Mutations in an antibody Fv modelled against an archaeal glutaredoxin

The target, a glutaredoxin from Archaea, has the sequence: MTKKIKIYTLPWCPHCNSLKEYLKKNKHEFENINVEEDDEAAEDIIERTGQDGFPIIVIDDEVIIGFDANKIEELLNKDK

The starting antibody Fv is: VH: EVQLQESGTELVKPGASVKISCKASGYTFTNVIYHWVKQRPEQGLEWIGYIDPEDGDTKYNEKFKVKATLTADQSSSTAYMQLNSLTSEDSAVYFCKRSRNPFSPGDYWGQGTTLTVSS VL: DIELTQSPSSLSASLGGKVTITCKASQDVSRFFGWYQHKPGKGPRLLIHYAKFLAPGIPSRFRGSGSGRDYSFSISNLEGGDIATYYCLQIYYPETFGGGTKLEIK

Co-folded model of the target and the binder:
């Protein structure tokens, strides 16, 4: 029932920090992957998405490129 | 089709200001951010800064912080760059480009605006 | 600012040949690095992003590699349409470009 949220971020990216604050404020648990420190994770998500712009959000099997609060809530509520 | 259409050739006097436009079409204007790049034949390409049209957030290269002002108009789907106190050193081709996030390379560029500053 | 030293500044090659262009950054840019093709009168075209991945629609005869400070770009099986100036770019702010490489094909 609870969807898993994984985010791919850069520590110096303002939109990545805004995403983290948004998820914490709305009490969504998430795993943060720092793509500057984890080359394998960075390569995997860029190859999967064809994109190297961050943040990238994965909710179960669905991918959101960039911080889009409406899209995040849409996917979190998809099966309700 | 994604397009960025710039304002084209501009001829202006020293000391004046100019506002260069970058009109977006084929996608939602606020879904990307807009960067500006200066090109001179012997000096190559220089990044000026970006604007996020969603909230007006900007970042400037320190070299251009006083020279350039970036704005965006959601209603016309147009990004703008104003250059102040023009000198001959400002004569260049200026490109706009878009990127989906601040820290990704630009995937689409405008055709360039040639600015000539002469007395 | 991160300085990019691109080499060579110009080169000449034959149709069907291969060329290699290098770019060295003044500090580690963690593969947040790209390559552009630029032809006069047009906007630059993104070829390679994240040091090694092809942009959409770019053929596999274009290749990128590198990490840390040292990056390479190659074009195999050269075609007349490859006549252009090529630039490297790093995307930490302020973004910076290499000095460019003019490619001529004889």

The structures and binding effects described here, however plausible, are computed and have not been measured.

Design 1 introduces H:p.Pro105Asn in CDR-H3 and is expected to be a stronger binder. (H: and L: mark the heavy and light chains, each numbered sequentially; unprefixed residues are the target's.) The starting Fv has no reliable placement, whereas H:Asn105 rests against Asp52 and hydrogen-bonds to it through both side chain and backbone. Proline lacks a backbone NH, so gaining this donor may help anchor the loop. The mutation is kept.

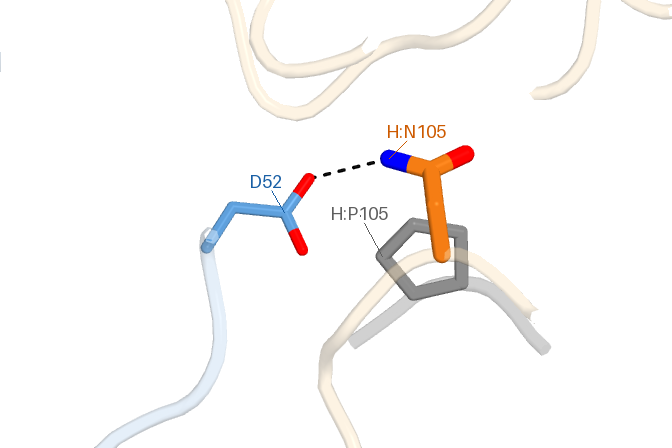
H:p.Pro105Asn beside target Asp52, with the old side chain gray, the new one orange and the target's residues blue. The close-ups each come from a single predicted structure, whose polar contacts are dashed; only those that persist from model to model count as bonds in the text.

Design 2 makes L:p.Tyr93Gly in CDR-L3, and predicted affinity is far lower. The tyrosine has no consistent target contact, yet without it the model cannot place the Fv with confidence. The contacts do not explain this, and design 1 stands.

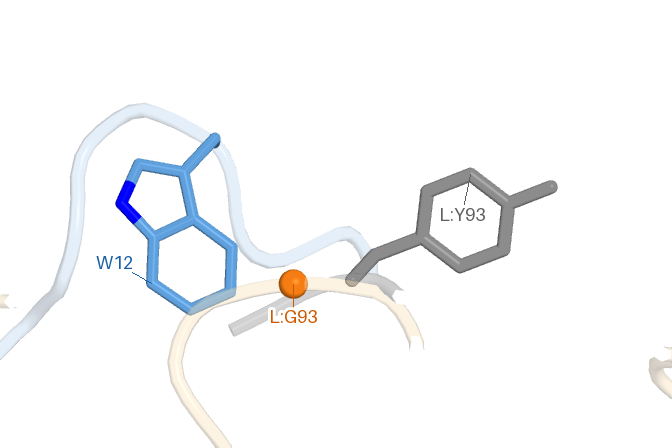
L:p.Tyr93Gly with target Trp12.

With H:p.Asn101Gln in CDR-H3, design 3, computed binding goes up. Both amides lie against Gly53 and Phe54, but the asparagine's hydrogen bond to the Phe54 backbone disappears, as do contacts of H:Arg100 with Gln51 and L:His49 with Gly50. The longer side chain may fit better, although these contacts offer no clear reason for the gain. This becomes the best design so far.

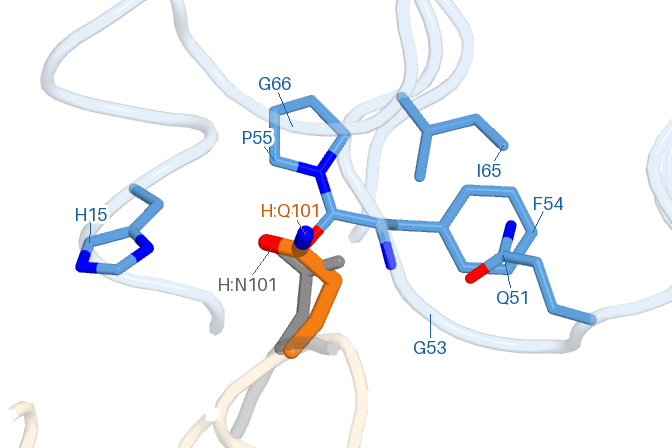
H:p.Asn101Gln among target residues including Gly53, Phe54, Pro55 and Ile65.

Design 4 pairs H:p.Gly106Ile with L:p.Tyr92Arg, and the modelled interaction gets stronger. H:Ile106 meets Gln51 and Asp52, where glycine made no lasting contact. L:Arg92 preserves the tyrosine's packing on Trp12 and turns its hydrogen bond with Glu36 into a salt bridge. Elsewhere, H:Arg100 reaches Ile65, L:Ser30 bonds to Glu36, and H:Ser104 takes over from the H:Asn105 side chain at Asp52, while L:His49 leaves Gln51. Added packing and charge pairing are both plausible causes, and both mutations carry forward.

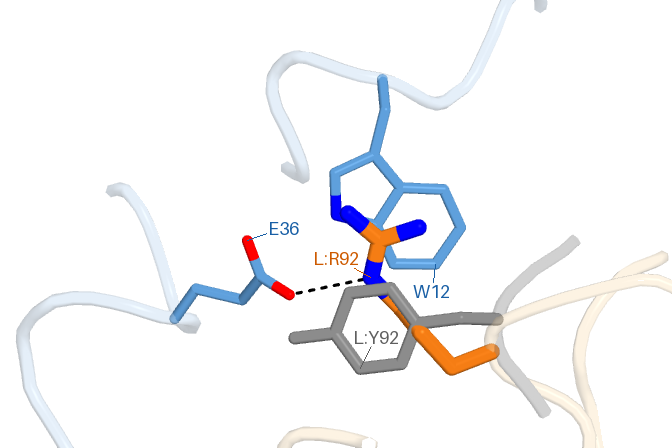
L:p.Tyr92Arg with target Trp12 and Glu36.

Design 5 combines H:p.Phe103Tyr, L:p.Ser30Thr and L:p.Tyr93Gly, a set predicted to stabilize the complex. The ring at H:103 still lies on Trp12, the hydroxyl at L:30 still bonds to Glu36, and L:Arg92 now also packs against that glutamate. L:Gly93, like the tyrosine, stays clear of the target. Its cost in design 2 thus seems to depend on the surrounding sequence. All three are retained, though none can be credited alone.

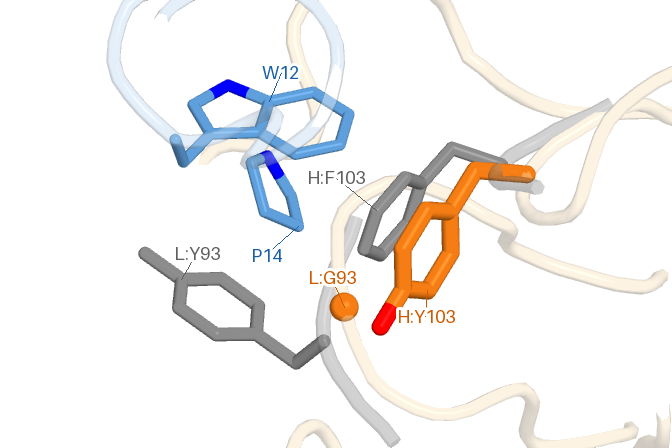
H:p.Phe103Tyr and L:p.Tyr93Gly with target Trp12 and Pro14.

Design 6, carrying H:p.Arg100Ser and H:p.Ile106Arg, is expected to be a much weaker binder. H:Arg106 keeps the Gln51 contact and adds a hydrogen bond to the Gly50 backbone, but the short H:Ser100 loses Ile65. The neighbouring H:Gln101, which in design 5 touches Ile65 and bonds to the Pro55 backbone, gives up both interactions. These losses may outweigh the new bond, and the pair is discarded.

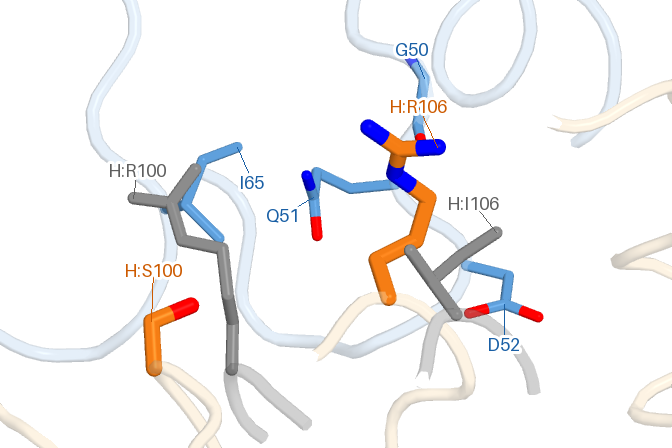
H:p.Ile106Arg and H:p.Arg100Ser with target Gly50, Gln51, Asp52 and Ile65.

In design 7, H:p.Ile106Thr, L:p.Arg31Phe and L:p.Phe32Ile together send computed binding sharply down. No dependable pose remains. In the best design so far, H:Ile106 contacts Gln51, while in CDR-L1, L:Arg31 forms salt bridges with Asp39 and Glu43 and L:Phe32 sits against Leu10, Trp12 and Phe54. Removing both a complementary charge and an aromatic ring is a likely cause, but the effects cannot be separated. None is kept.

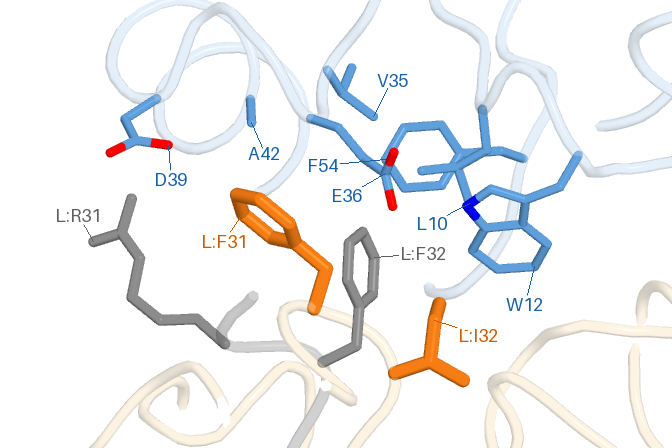
L:p.Phe32Ile and L:p.Arg31Phe with target residues including Leu10, Trp12, Asp39 and Phe54.

Design 8 changes only L:p.Phe32Glu, which is predicted to destabilize the complex greatly. The glutamate merely grazes Leu10 and abandons Trp12 and Phe54, and L:Arg92 no longer packs on Glu36. New contacts of H:Pro102 with His15 and H:Ile106 with Asp52 do not compensate. A carboxylate is costly to bury and presumably cannot replace a ring on this hydrophobic patch, so the phenylalanine stays.

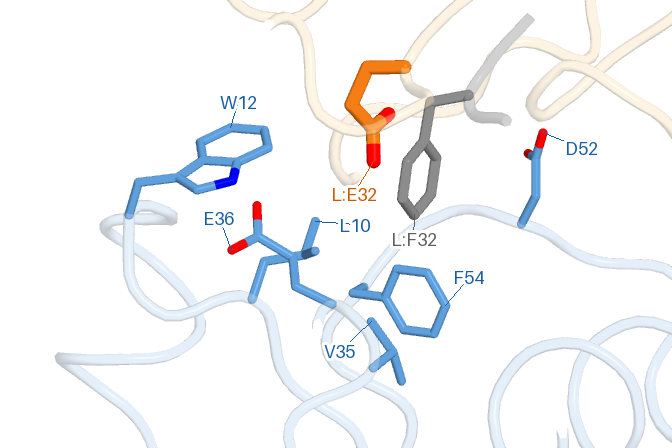
L:p.Phe32Glu with target residues including Leu10, Trp12 and Phe54.

For design 9, with H:p.Asn105Glu and L:p.Thr30Ser, predicted affinity is much lower. L:Ser30 engages Glu36 just as threonine does. H:Glu105 retains the backbone bond to Asp52 but puts a negative charge beside it, and H:Gln101 loses its bond to Pro55. Repulsion is a reasonable suspect, though the mutation is not tested alone. Design 5 remains the best design so far.

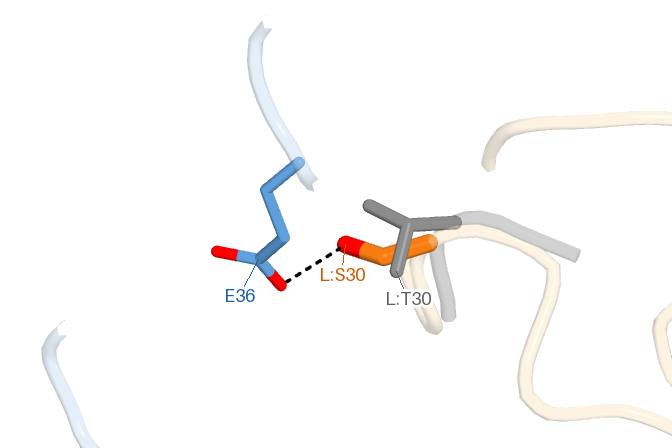
L:p.Thr30Ser with target Glu36.

Design 10 brings in H:p.Asn31Arg and L:p.Pro94Ser, and the modelled interaction gets stronger. In CDR-H1, the long arginine forms a hydrogen bond with His15, where asparagine had no stable partner. Neither residue at L:94 engages the target, and L:Arg92 loses its packing on Glu36. The new bond may contribute, but so may a more flexible CDR-L3. Both mutations are adopted.

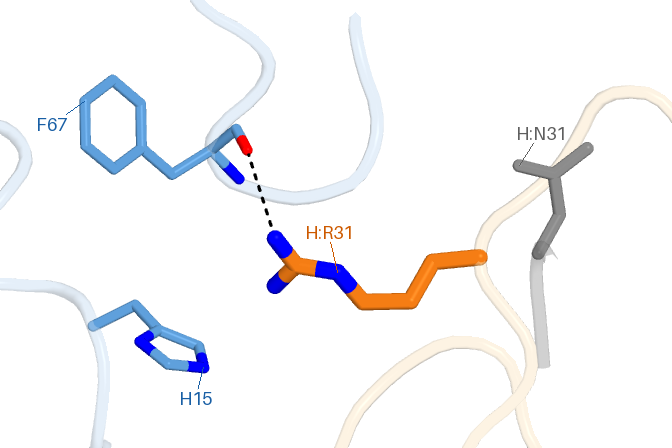
H:p.Asn31Arg with target His15 and Phe67.

Design 11, L:p.Ile91Phe in CDR-L3, is expected to be a weaker binder. Isoleucine only brushes Trp12 and Asp52, whereas the ring presses on Asp52, which H:Ile106 now touches too. Nonpolar bulk may crowd a carboxylate better served by hydrogen-bond donors. The isoleucine is retained.

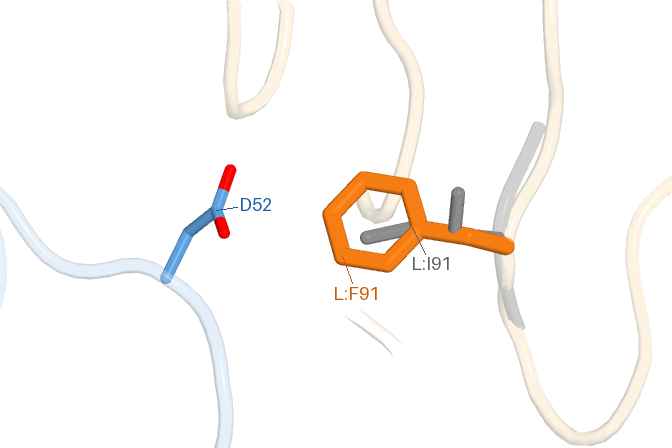
L:p.Ile91Phe with target Asp52.

Computed binding goes down steeply in design 12, which carries H:p.Asn105Arg. The arginine keeps the backbone bond and lies against Asp52, but forms no salt bridge. Meanwhile H:Arg31 loses His15, H:Gln101 loses Phe54 and H:Pro102 loses Pro14. Taken with design 9, this suggests that a long side chain of either charge disturbs the seating of CDR-H3. The mutation is rejected.

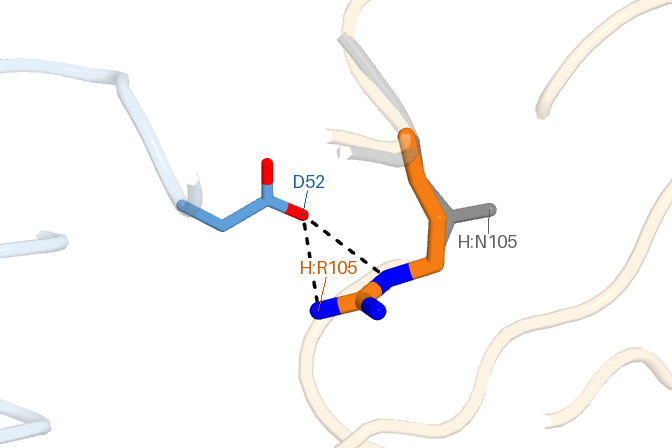
H:p.Asn105Arg with target Asp52.

Design 13 makes H:p.Arg100Lys, and predicted affinity is essentially unchanged. Lysine only skims Gln51 and Ile65, where arginine packs on Ile65, and the bond from H:Arg31 to His15 lapses. Neither interaction therefore seems indispensable, at least while H:100 stays long and basic. Design 10 is still the best design so far.

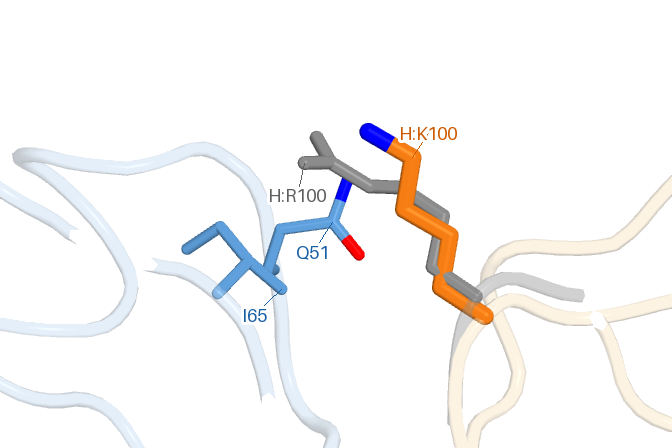
H:p.Arg100Lys with target Gln51 and Ile65.

Design 14 joins H:p.Arg100Leu, H:p.Gln101Gly and L:p.Ile91Val, and the modelled interaction gets far weaker. H:Leu100 contacts Gly53 instead of Ile65, and L:Val91 falls short of the target. H:Gly101 forfeits the glutamine's packing on Gly53, Phe54 and Ile65 and its bond to Pro55. H:Tyr103 shifts from Pro14 to Leu10 and Cys13, and H:Ser104 packs on Asp52, while H:Pro102 leaves Pro14 and H:Arg31 leaves His15. The missing glutamine could explain this rearrangement, but it is not isolated. All three are dropped.

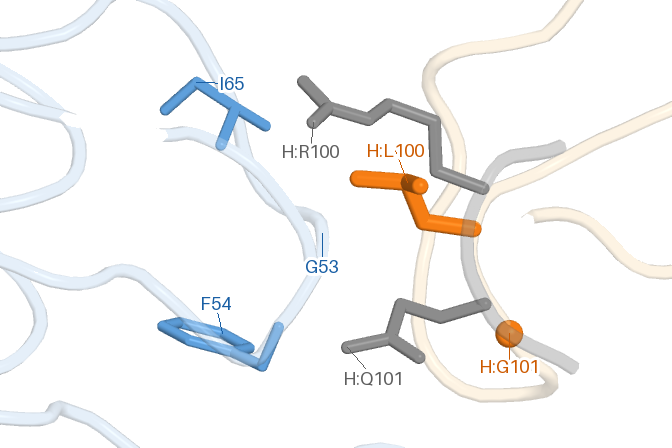
H:p.Gln101Gly and H:p.Arg100Leu with target Gly53, Phe54 and Ile65, the old binder overlaid on the new pose.

Design 15 has H:p.Arg100Gly and H:p.Ser104Arg, which are predicted to destabilize the complex. Glycine gives up Ile65, and H:Arg104 bonds to the Thr49 backbone in place of the serine's partner, Asp52. Contacts form between H:Arg31 and Asp68, H:Ile33 and Pro14, and L:His49 and Gln51, but the bonds to His15 and Pro55 vanish, along with the packing of H:Pro102 on Pro14. The Fv appears to shift into a poorer fit, and neither mutation is kept.

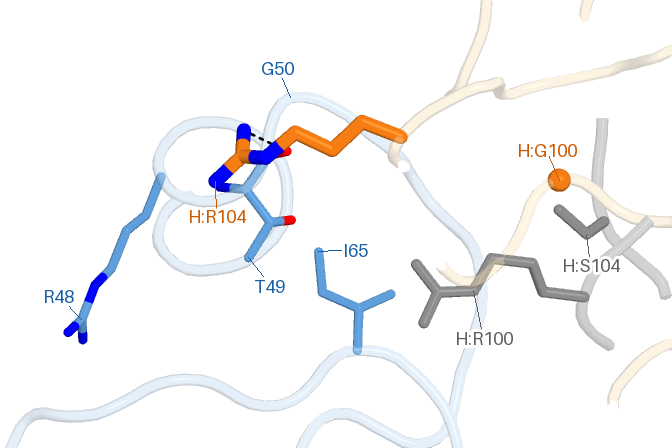
H:p.Ser104Arg and H:p.Arg100Gly with target Arg48, Thr49, Gly50 and Ile65, the old binder overlaid on the new pose.

Design 10 is the best overall, with a confidently modelled interface and a predicted affinity far above that of the starting Fv. Its sequence is: VH: EVQLQESGTELVKPGASVKISCKASGYTFTRVIYHWVKQRPEQGLEWIGYIDPEDGDTKYNEKFKVKATLTADQSSSTAYMQLNSLTSEDSAVYFCKRSRQPYSNIDYWGQGTTLTVSS VL: DIELTQSPSSLSASLGGKVTITCKASQDVTRFFGWYQHKPGKGPRLLIHYAKFLAPGIPSRFRGSGSGRDYSFSISNLEGGDIATYYCLQIRGSETFGGGTKLEIK

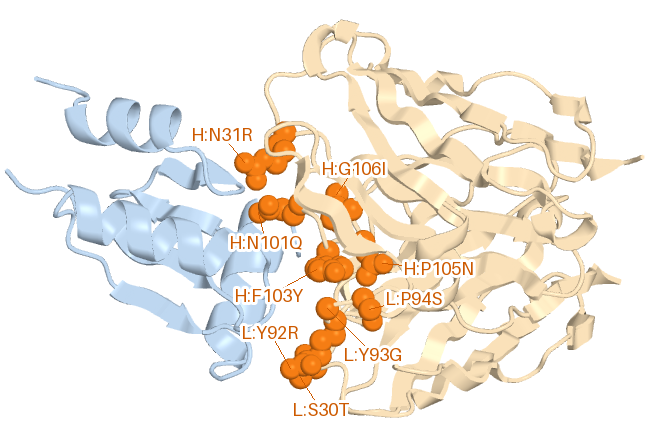
The whole final complex, with the target pale blue, the binder pale orange and side chains that differ from the start as orange spheres.

Against this glutaredoxin, the predictions favor rings on the hydrophobic surface: L:Phe32 on Leu10, Trp12 and Phe54, and H:Tyr103 with H:Pro102 around Trp12 and Pro14. They favor a glutamine at H:101 spanning Gly53, Phe54, Pro55 and Ile65, beside a long basic residue at H:100. Asp52 is best met by compact donors, namely H:Ser104, the backbone of H:Asn105 and L:His49, with H:Ile106 packing on nearby Gln51. The acidic side of the site suits positive charges, with L:Arg92 at Glu36, L:Arg31 at Asp39 and Glu43, and L:Lys52 at Glu43. L:Thr30 adds a hydroxyl at Glu36, and L:Tyr50 and L:Phe53 cover Ile46, although these two rings and L:Lys52 are never varied.

The predictions disfavor a carboxylate at L:32, a bulky ring at L:91 and a long charged residue at H:105. Shortening H:100 or H:101 and removing the charge at L:31 also fare poorly, though only in combination with other mutations. Even on this acidic target, an added arginine appears useful only where it fits without displacing the contacts of CDR-H3.